The target was an Actinomycetes tetratricopeptide repeat protein.

Target sequence: MGILEEYERGKLFFEYGDYITAAKILEPVVAESPDDVAPRLMLARAYYHSAQLRKSERELRLILDHDPAEHYAHLMLGRCLQRQSRHDEAQPHLRIAQAMGI

Starting nanobody, numbered sequentially along the chain: EVQLLESGGGEVQPGGSLRLSCAASGFRVSNYDMSWYRQAPGKQREWVSTIYSFGLTRYAESVKGRFTISRDNAKNTLYLQMSSLRAEDTAVYYCATDDDFAFPLSGPGKKYWGQGTLVTVKP

The two are predicted to dock like this:
Amino acid sequence: MGILEEYERGKLFFEYGDYITAAKILEPVVAESPDDVAPRLMLARAYYHSAQLRKSERELRLILDHDPAEHYAHLMLGRCLQRQSRHDEAQPHLRIAQAMGI
Amino acid sequence: EVQLLESGGGEVQPGGSLRLSCAASGFRVSNYDMSWYRQAPGKQREWVSTIYSFGLTRYAESVKGRFTISRDNAKNTLYLQMSSLRAEDTAVYYCATDDDFAFPLSGPGKKYWGQGTLVTVKP
């Protein structure tokens, strides 16, 4: 019903490993609150774990457009690019995450 | 590194007030959902309140109307303002992130917790 209830429902499906359903629930949540990192990061994770790697990459880059210092997003983007065999592109992001002291 | 440091606990009379603080480092509190939990002696840890990254808040029924969660993004600090305190509010209070700071490849995971701050409401 409301944005909060849908966000929590999406997180629940993510926690149960139903990443495709989690992503479908989270898409309108992110659209309604596009500048918020937490729901967009959850959506990116849901895409990542359901092998929708280009969609995950797109969401992660949007997080970094908003907050270039978000180390979690750099780490995940690096891993997402690795899964696409784009290893040279992944390295700067992995280095940034490492340098931020996760 | 990610750290959460609670403070502000103490002894208080029934009906009194306290403000708990949770200083965060290693991440921006405004980017994540942040929660308070509490654990009374011999009891399981229970959820108290959450402030979501998009600014909305939720409260356990037992504290609704008496507790207020808030944050100061410039100080990277989470707060719990407690008023009308009762004996049943006696507990160690923990701040936590509801996001999994474990590796993003882990799937569902655990929360990051602070060390806790003790609130004692005198009988």

All structures and outcomes described here were computed by a model, and none was measured in an experiment.

Design 1 combined Y52G and F54A and was predicted to diminish binding sharply. In the starting CDR2, Tyr52 hydrogen-bonded to target Glu8, and both aromatic rings lay against target Leu4 and Tyr7. Without them the nanobody could not be placed reliably, suggesting that at least one ring anchored it. The starting sequence remained the working design.

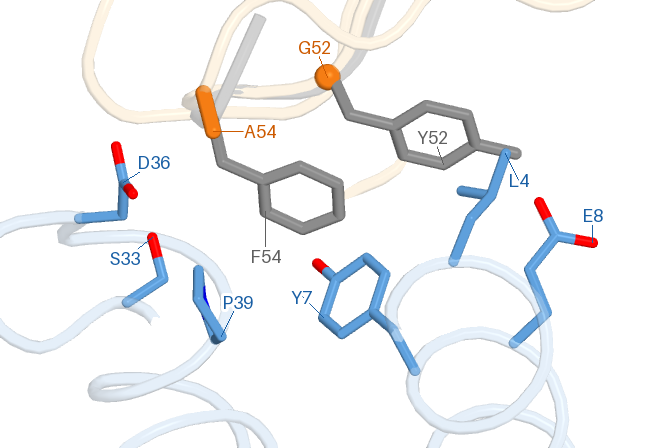
Y52G and F54A overlaid on the earlier pose, with old side chains gray, new ones orange and target residues, including Leu4, Tyr7 and Glu8, blue. Throughout, dashed lines are the polar contacts of just the one model drawn; the text follows the consensus of the predictions, so the two can differ.

Design 2, with S53I and A102V, underperformed in silico. Both substitutions filled out marginal contacts, Ile53 with target Asp36 and Pro39, and Val102 with target Tyr72. However, binder Tyr32 lost its packing against target Glu70, as did binder Tyr52 against target Tyr7, which may have outweighed the gains.

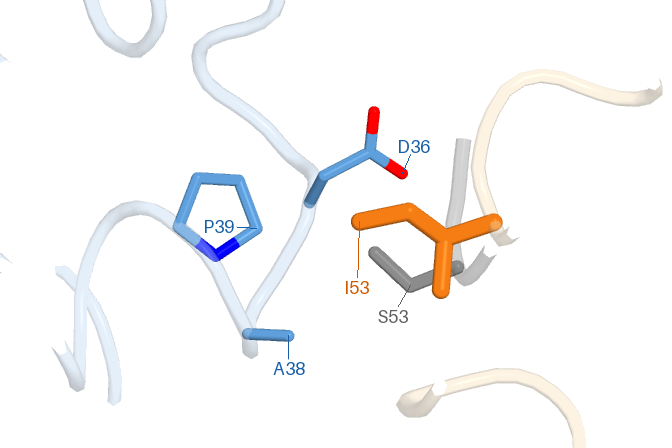
S53I beside target Asp36, Ala38 and Pro39.

Design 3 introduced F27Y and P104L, leaving predicted binding essentially unchanged. The ring at binder position 27 still only grazed the target. Leu104 traded proline's contact with target Met76 for packing against Arg45 and Tyr72, plus a backbone hydrogen bond to Arg45. Neither substitution was kept.

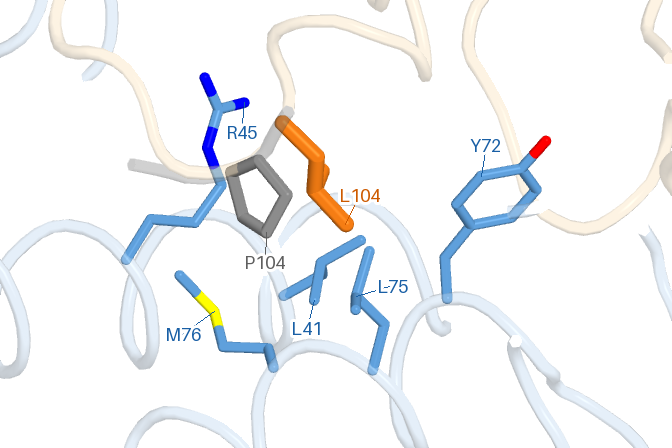
P104L among target Arg45, Tyr72 and Met76.

In design 4, Y32F and F54I were predicted to diminish binding. Lacking the tyrosine hydroxyl, Phe32 lost the hydrogen bond to target Glu70, and it no longer rested on target Leu41. Ile54 kept much of phenylalanine's packing but missed target Tyr7. Either loss could have been responsible.

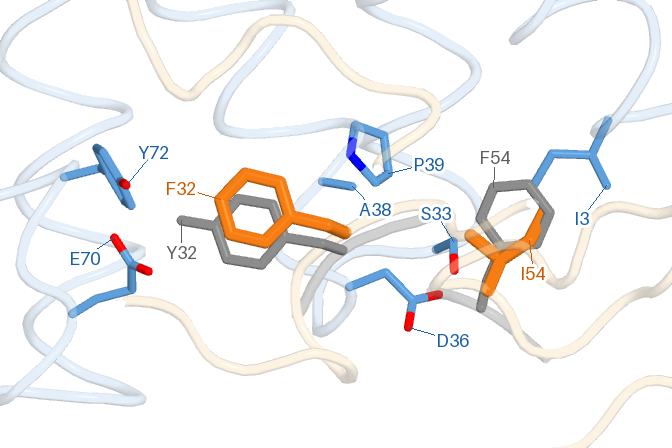
Y32F and F54I with target Ile3, Asp36, Pro39 and Glu70.

Design 5 carried F101P and P104I and outperformed the working design in silico by a wide margin. Pro101 preserved the contact with target Tyr72. Where Pro104 had touched target Met76, Ile104 packed against Leu41 and Arg45 and made a backbone hydrogen bond to Arg45. Binder Asp99 gained a salt bridge to that arginine, binder Asn31 a hydrogen bond to target Glu70, and binder Leu105 took over the Met76 contact. Moving the proline may have reseated CDR3, though neither substitution was tested alone. This became the working design.

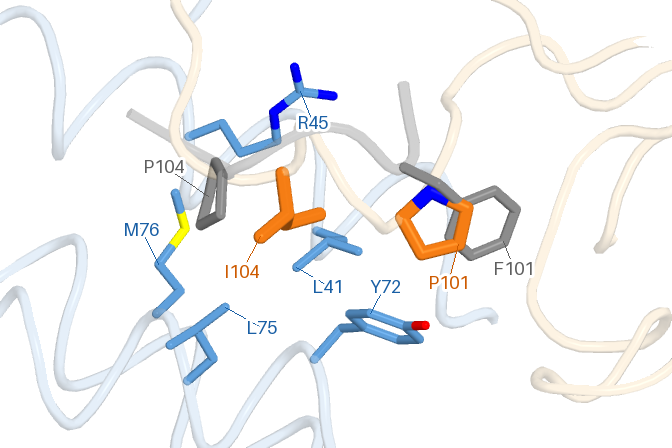
F101P and P104I near target Leu41, Arg45, Tyr72 and Met76.

Design 6, pairing D33L with A102I, underperformed badly in silico. Binder Asp33 had formed a hydrogen bond with target Tyr7 and a salt bridge with target Lys11, neither of which a leucine side chain can make. The variant had no dependable modelled placement. Because binder Ala102 had only brushed target Tyr72, the missing aspartate seemed the likelier cause.

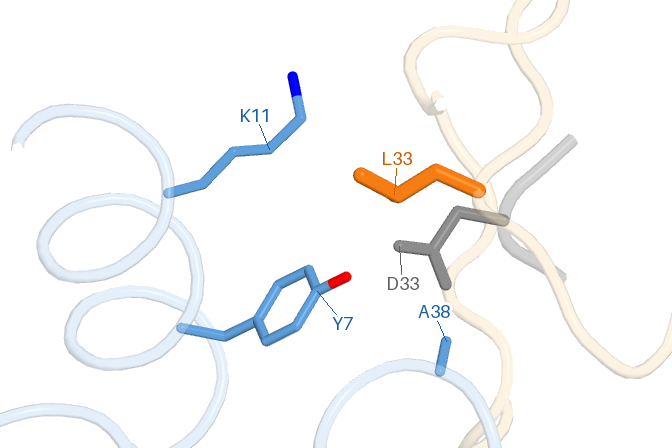
D33L with target Tyr7, Lys11 and Ala38.

With Y52A and G109Y, design 7 was predicted to diminish binding greatly. Ala52 gave up tyrosine's hydrogen bond to target Glu8 and its packing along that helix, scarcely reaching Leu4. Tyr109 lay against target Lys11 and Glu15 but lacked glycine's backbone hydrogen bond to Glu15. The new packing apparently could not cover these losses.

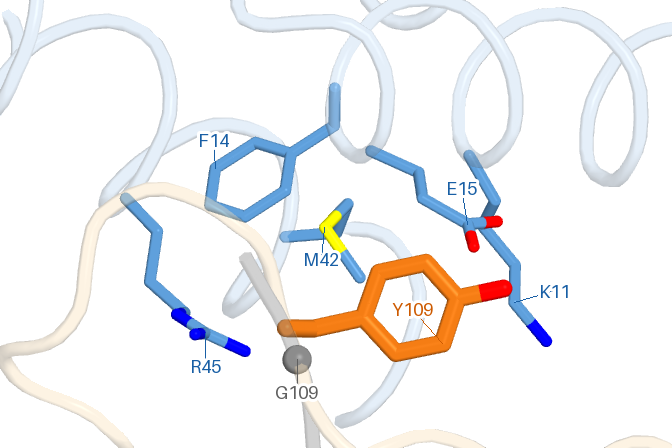
G109Y beside target Lys11, Phe14 and Glu15.

Design 8 tested D98G and G107F, which underperformed heavily in silico. Gly98 lost aspartate's faint contact with target Lys11. Gly107 had skimmed target Phe14, Tyr19, Arg45 and His49, whereas Phe107 skimmed only His49, and binder Leu105 came away from target Leu75. These modest changes did not fully explain so large a drop.

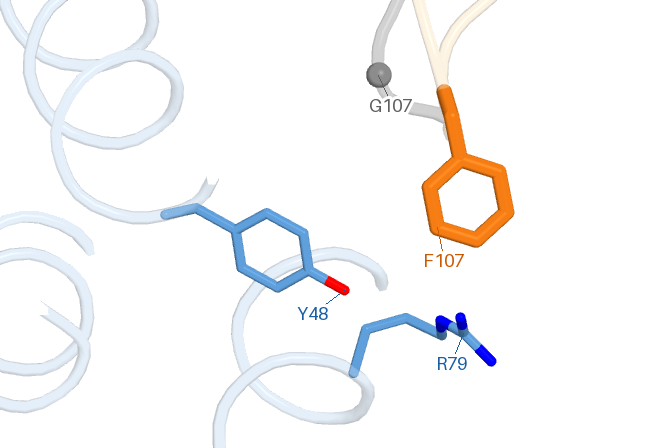
G107F near target Tyr48 and Arg79, with the old binder overlaid on the new pose.

The substitutions in design 9, N31L and I104M, were predicted to diminish binding substantially. Met104 reproduced isoleucine's contacts. Leu31 still touched target Val37 but lost asparagine's hydrogen bonds to target Asp67, Glu70 and the Ala38 backbone, pointing to position 31 as the more probable source of harm.

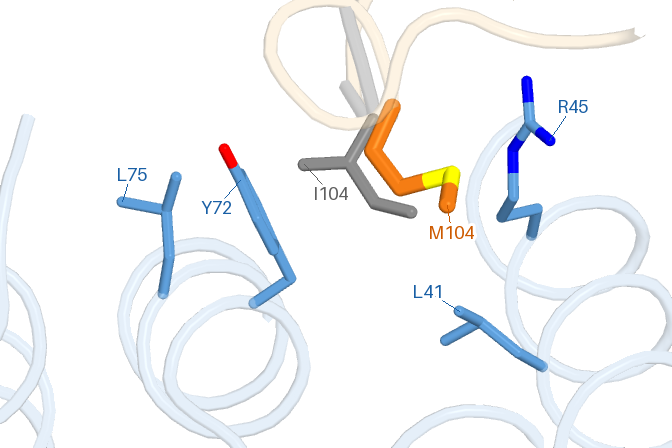
I104M among target Leu41, Arg45, Tyr72 and Leu75.

The substitutions in design 10, G55A and G109P, were predicted to boost binding. Neither glycine nor alanine at binder position 55 touched the target consistently. Pro109 exchanged a backbone hydrogen bond to target Glu15 for packing against Phe14 and Glu15. That packing, or the stiffening expected from replacing glycines, may have helped. Both substitutions entered the working design.

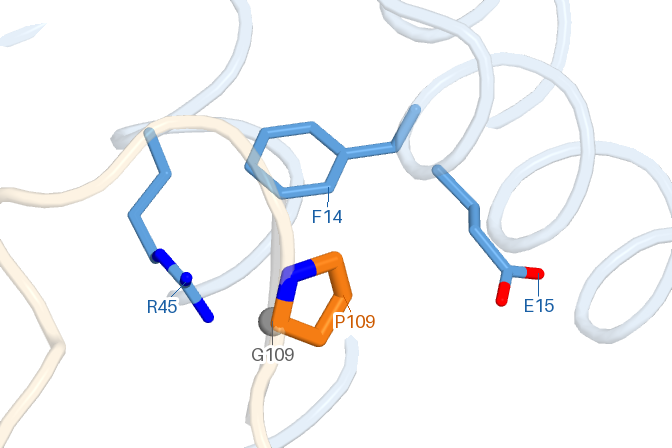
G109P beside target Phe14, Glu15 and Arg45.

Design 11 added S30G and T57P and outperformed the working design in silico. Neither position held a lasting target contact before or after, so the effect was probably indirect, perhaps through loop shape. Binder Ser53 gained a hydrogen bond to target Asp36, and binder Arg28 and Phe54 reached target Ala69 and Ile3, respectively, while binder Leu56 left target Leu4. Both substitutions were carried forward.

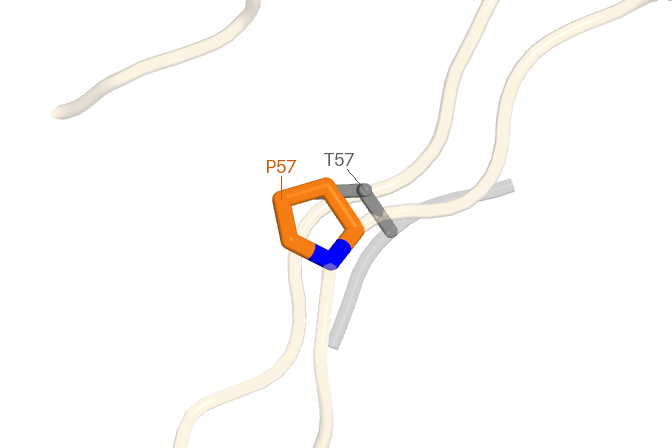
T57P, with no target residue near enough to draw.

Design 12, bearing F27W and G107I, underperformed in silico. Glancing contacts became closer ones, with Trp27 against target Tyr72 and Ile107 against target Tyr19 and His49. Binder Ser106, however, lost its backbone hydrogen bond to His49, possibly displaced by its bulkier neighbour.

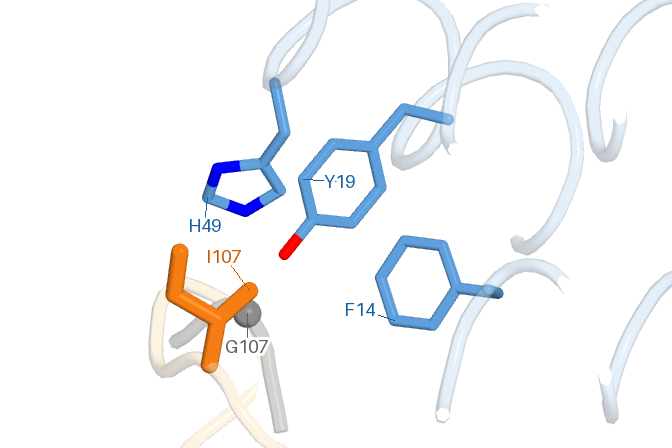
G107I among target Phe14, Tyr19 and His49.

In design 13, Y32L and D33Y were predicted to diminish binding severely. They removed the hydroxyl that had bonded to target Glu70 and the charge that had paired with target Lys11. No trustworthy arrangement of the complex emerged, so the new side chains' contacts could not be read.

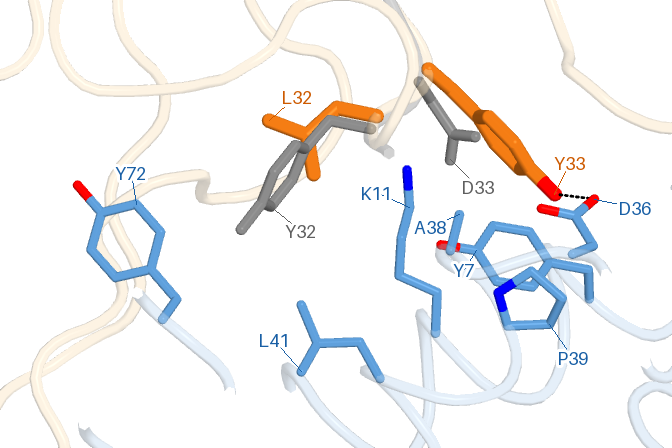
Y32L and D33Y with target Tyr7, Lys11 and Leu41.

Design 14 combined D33N with P101L and underperformed markedly in silico. Leu101 met target Tyr72, as proline had. Asn33 retained the hydrogen bond to target Tyr7 but lost the packing there and the salt bridge to target Lys11. Although binder Asp98 picked up that lysine, the result suggested that the charge served better at position 33.

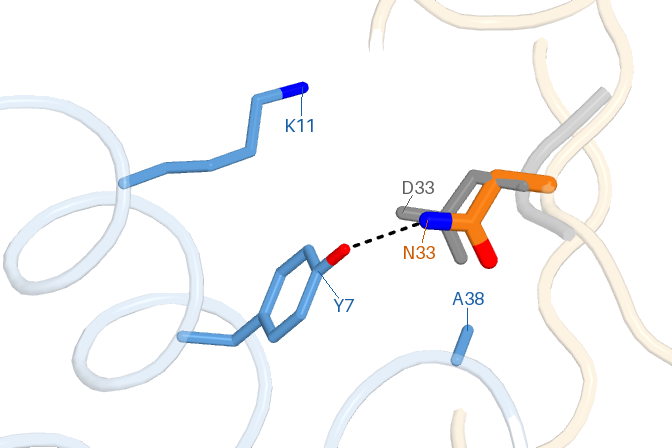
D33N beside target Tyr7, Lys11 and Ala38.

R58W and G107F, in design 15, were predicted to diminish binding steeply. Trp58 extended arginine's contact with target Leu4 to Glu5 and Glu8, and Phe107 spread over target Glu15, Tyr16, Gly17 and Tyr19. The backbone hydrogen bond from binder Ser106 to target His49 again disappeared, a possible cost of the added bulk.

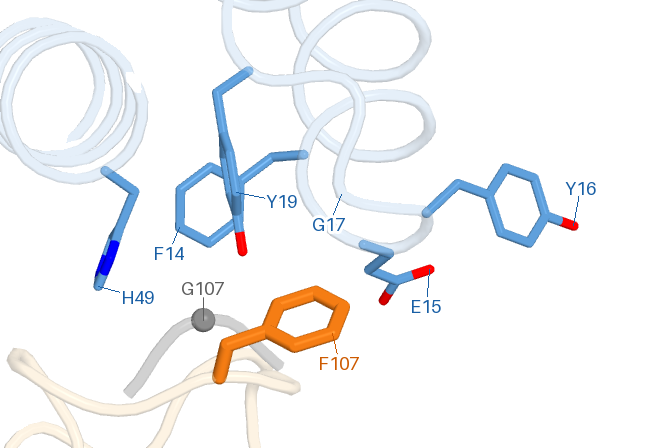
G107F with target Glu15, Tyr16, Gly17, Tyr19 and His49.

Design 16 carried N31V and I104F and greatly underperformed in silico. Like leucine before it, Val31 kept the contact with target Val37 without asparagine's hydrogen bonds. Phe104 rested only on target Leu75, whereas isoleucine had engaged Leu41, Arg45, Tyr72 and Met76 and made a backbone hydrogen bond to Arg45. Both substitutions plausibly contributed.

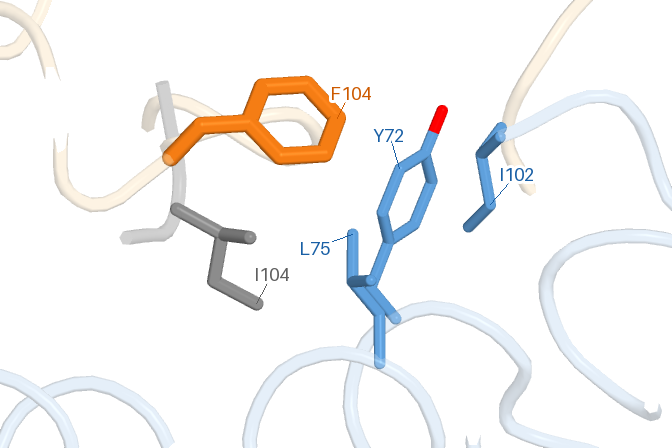
I104F near target Tyr72, Leu75 and Ile102, with the old binder overlaid on the new pose.

The best overall was design 11, which carried S30G, G55A, T57P, F101P, P104I and G109P and far outperformed the starting nanobody in silico.

Final sequence: EVQLLESGGGEVQPGGSLRLSCAASGFRVGNYDMSWYRQAPGKQREWVSTIYSFALPRYAESVKGRFTISRDNAKNTLYLQMSSLRAEDTAVYYCATDDDPAFILSGPPKKYWGQGTLVTVKP

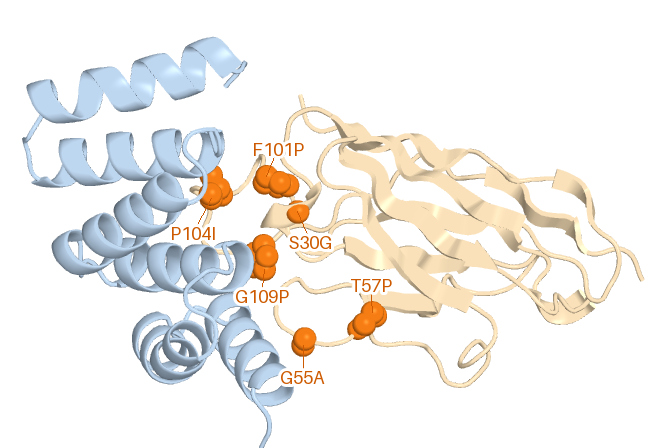
The whole final complex, with the target pale blue, the binder pale orange and side chains that differ from the start as orange spheres.

Against this target, the predictions favored a polar CDR1: Asn31 bonding to target Ala38, Asp67 and Glu70, the Tyr32 hydroxyl facing target Glu70, and a negatively charged Asp33 at target Tyr7 and Lys11. In CDR2 they favored aromatic rings at 52 and 54 over target Leu4 and Tyr7. In CDR3 they favored Pro101 on target Tyr72, an aliphatic residue such as Ile104 at target Leu41 and Arg45, Asp99 paired with that arginine, and Pro109 against target Phe14 and Glu15.

Because substitutions came in pairs, these preferences remained inferences. The predictions argued against replacing the CDR1 hydrogen bonds with hydrophobic contact, neutralizing Asp33, shrinking the CDR2 rings, or placing phenylalanine at 104 or bulk at 107. Extra packing generally did not pay when it cost an existing polar contact.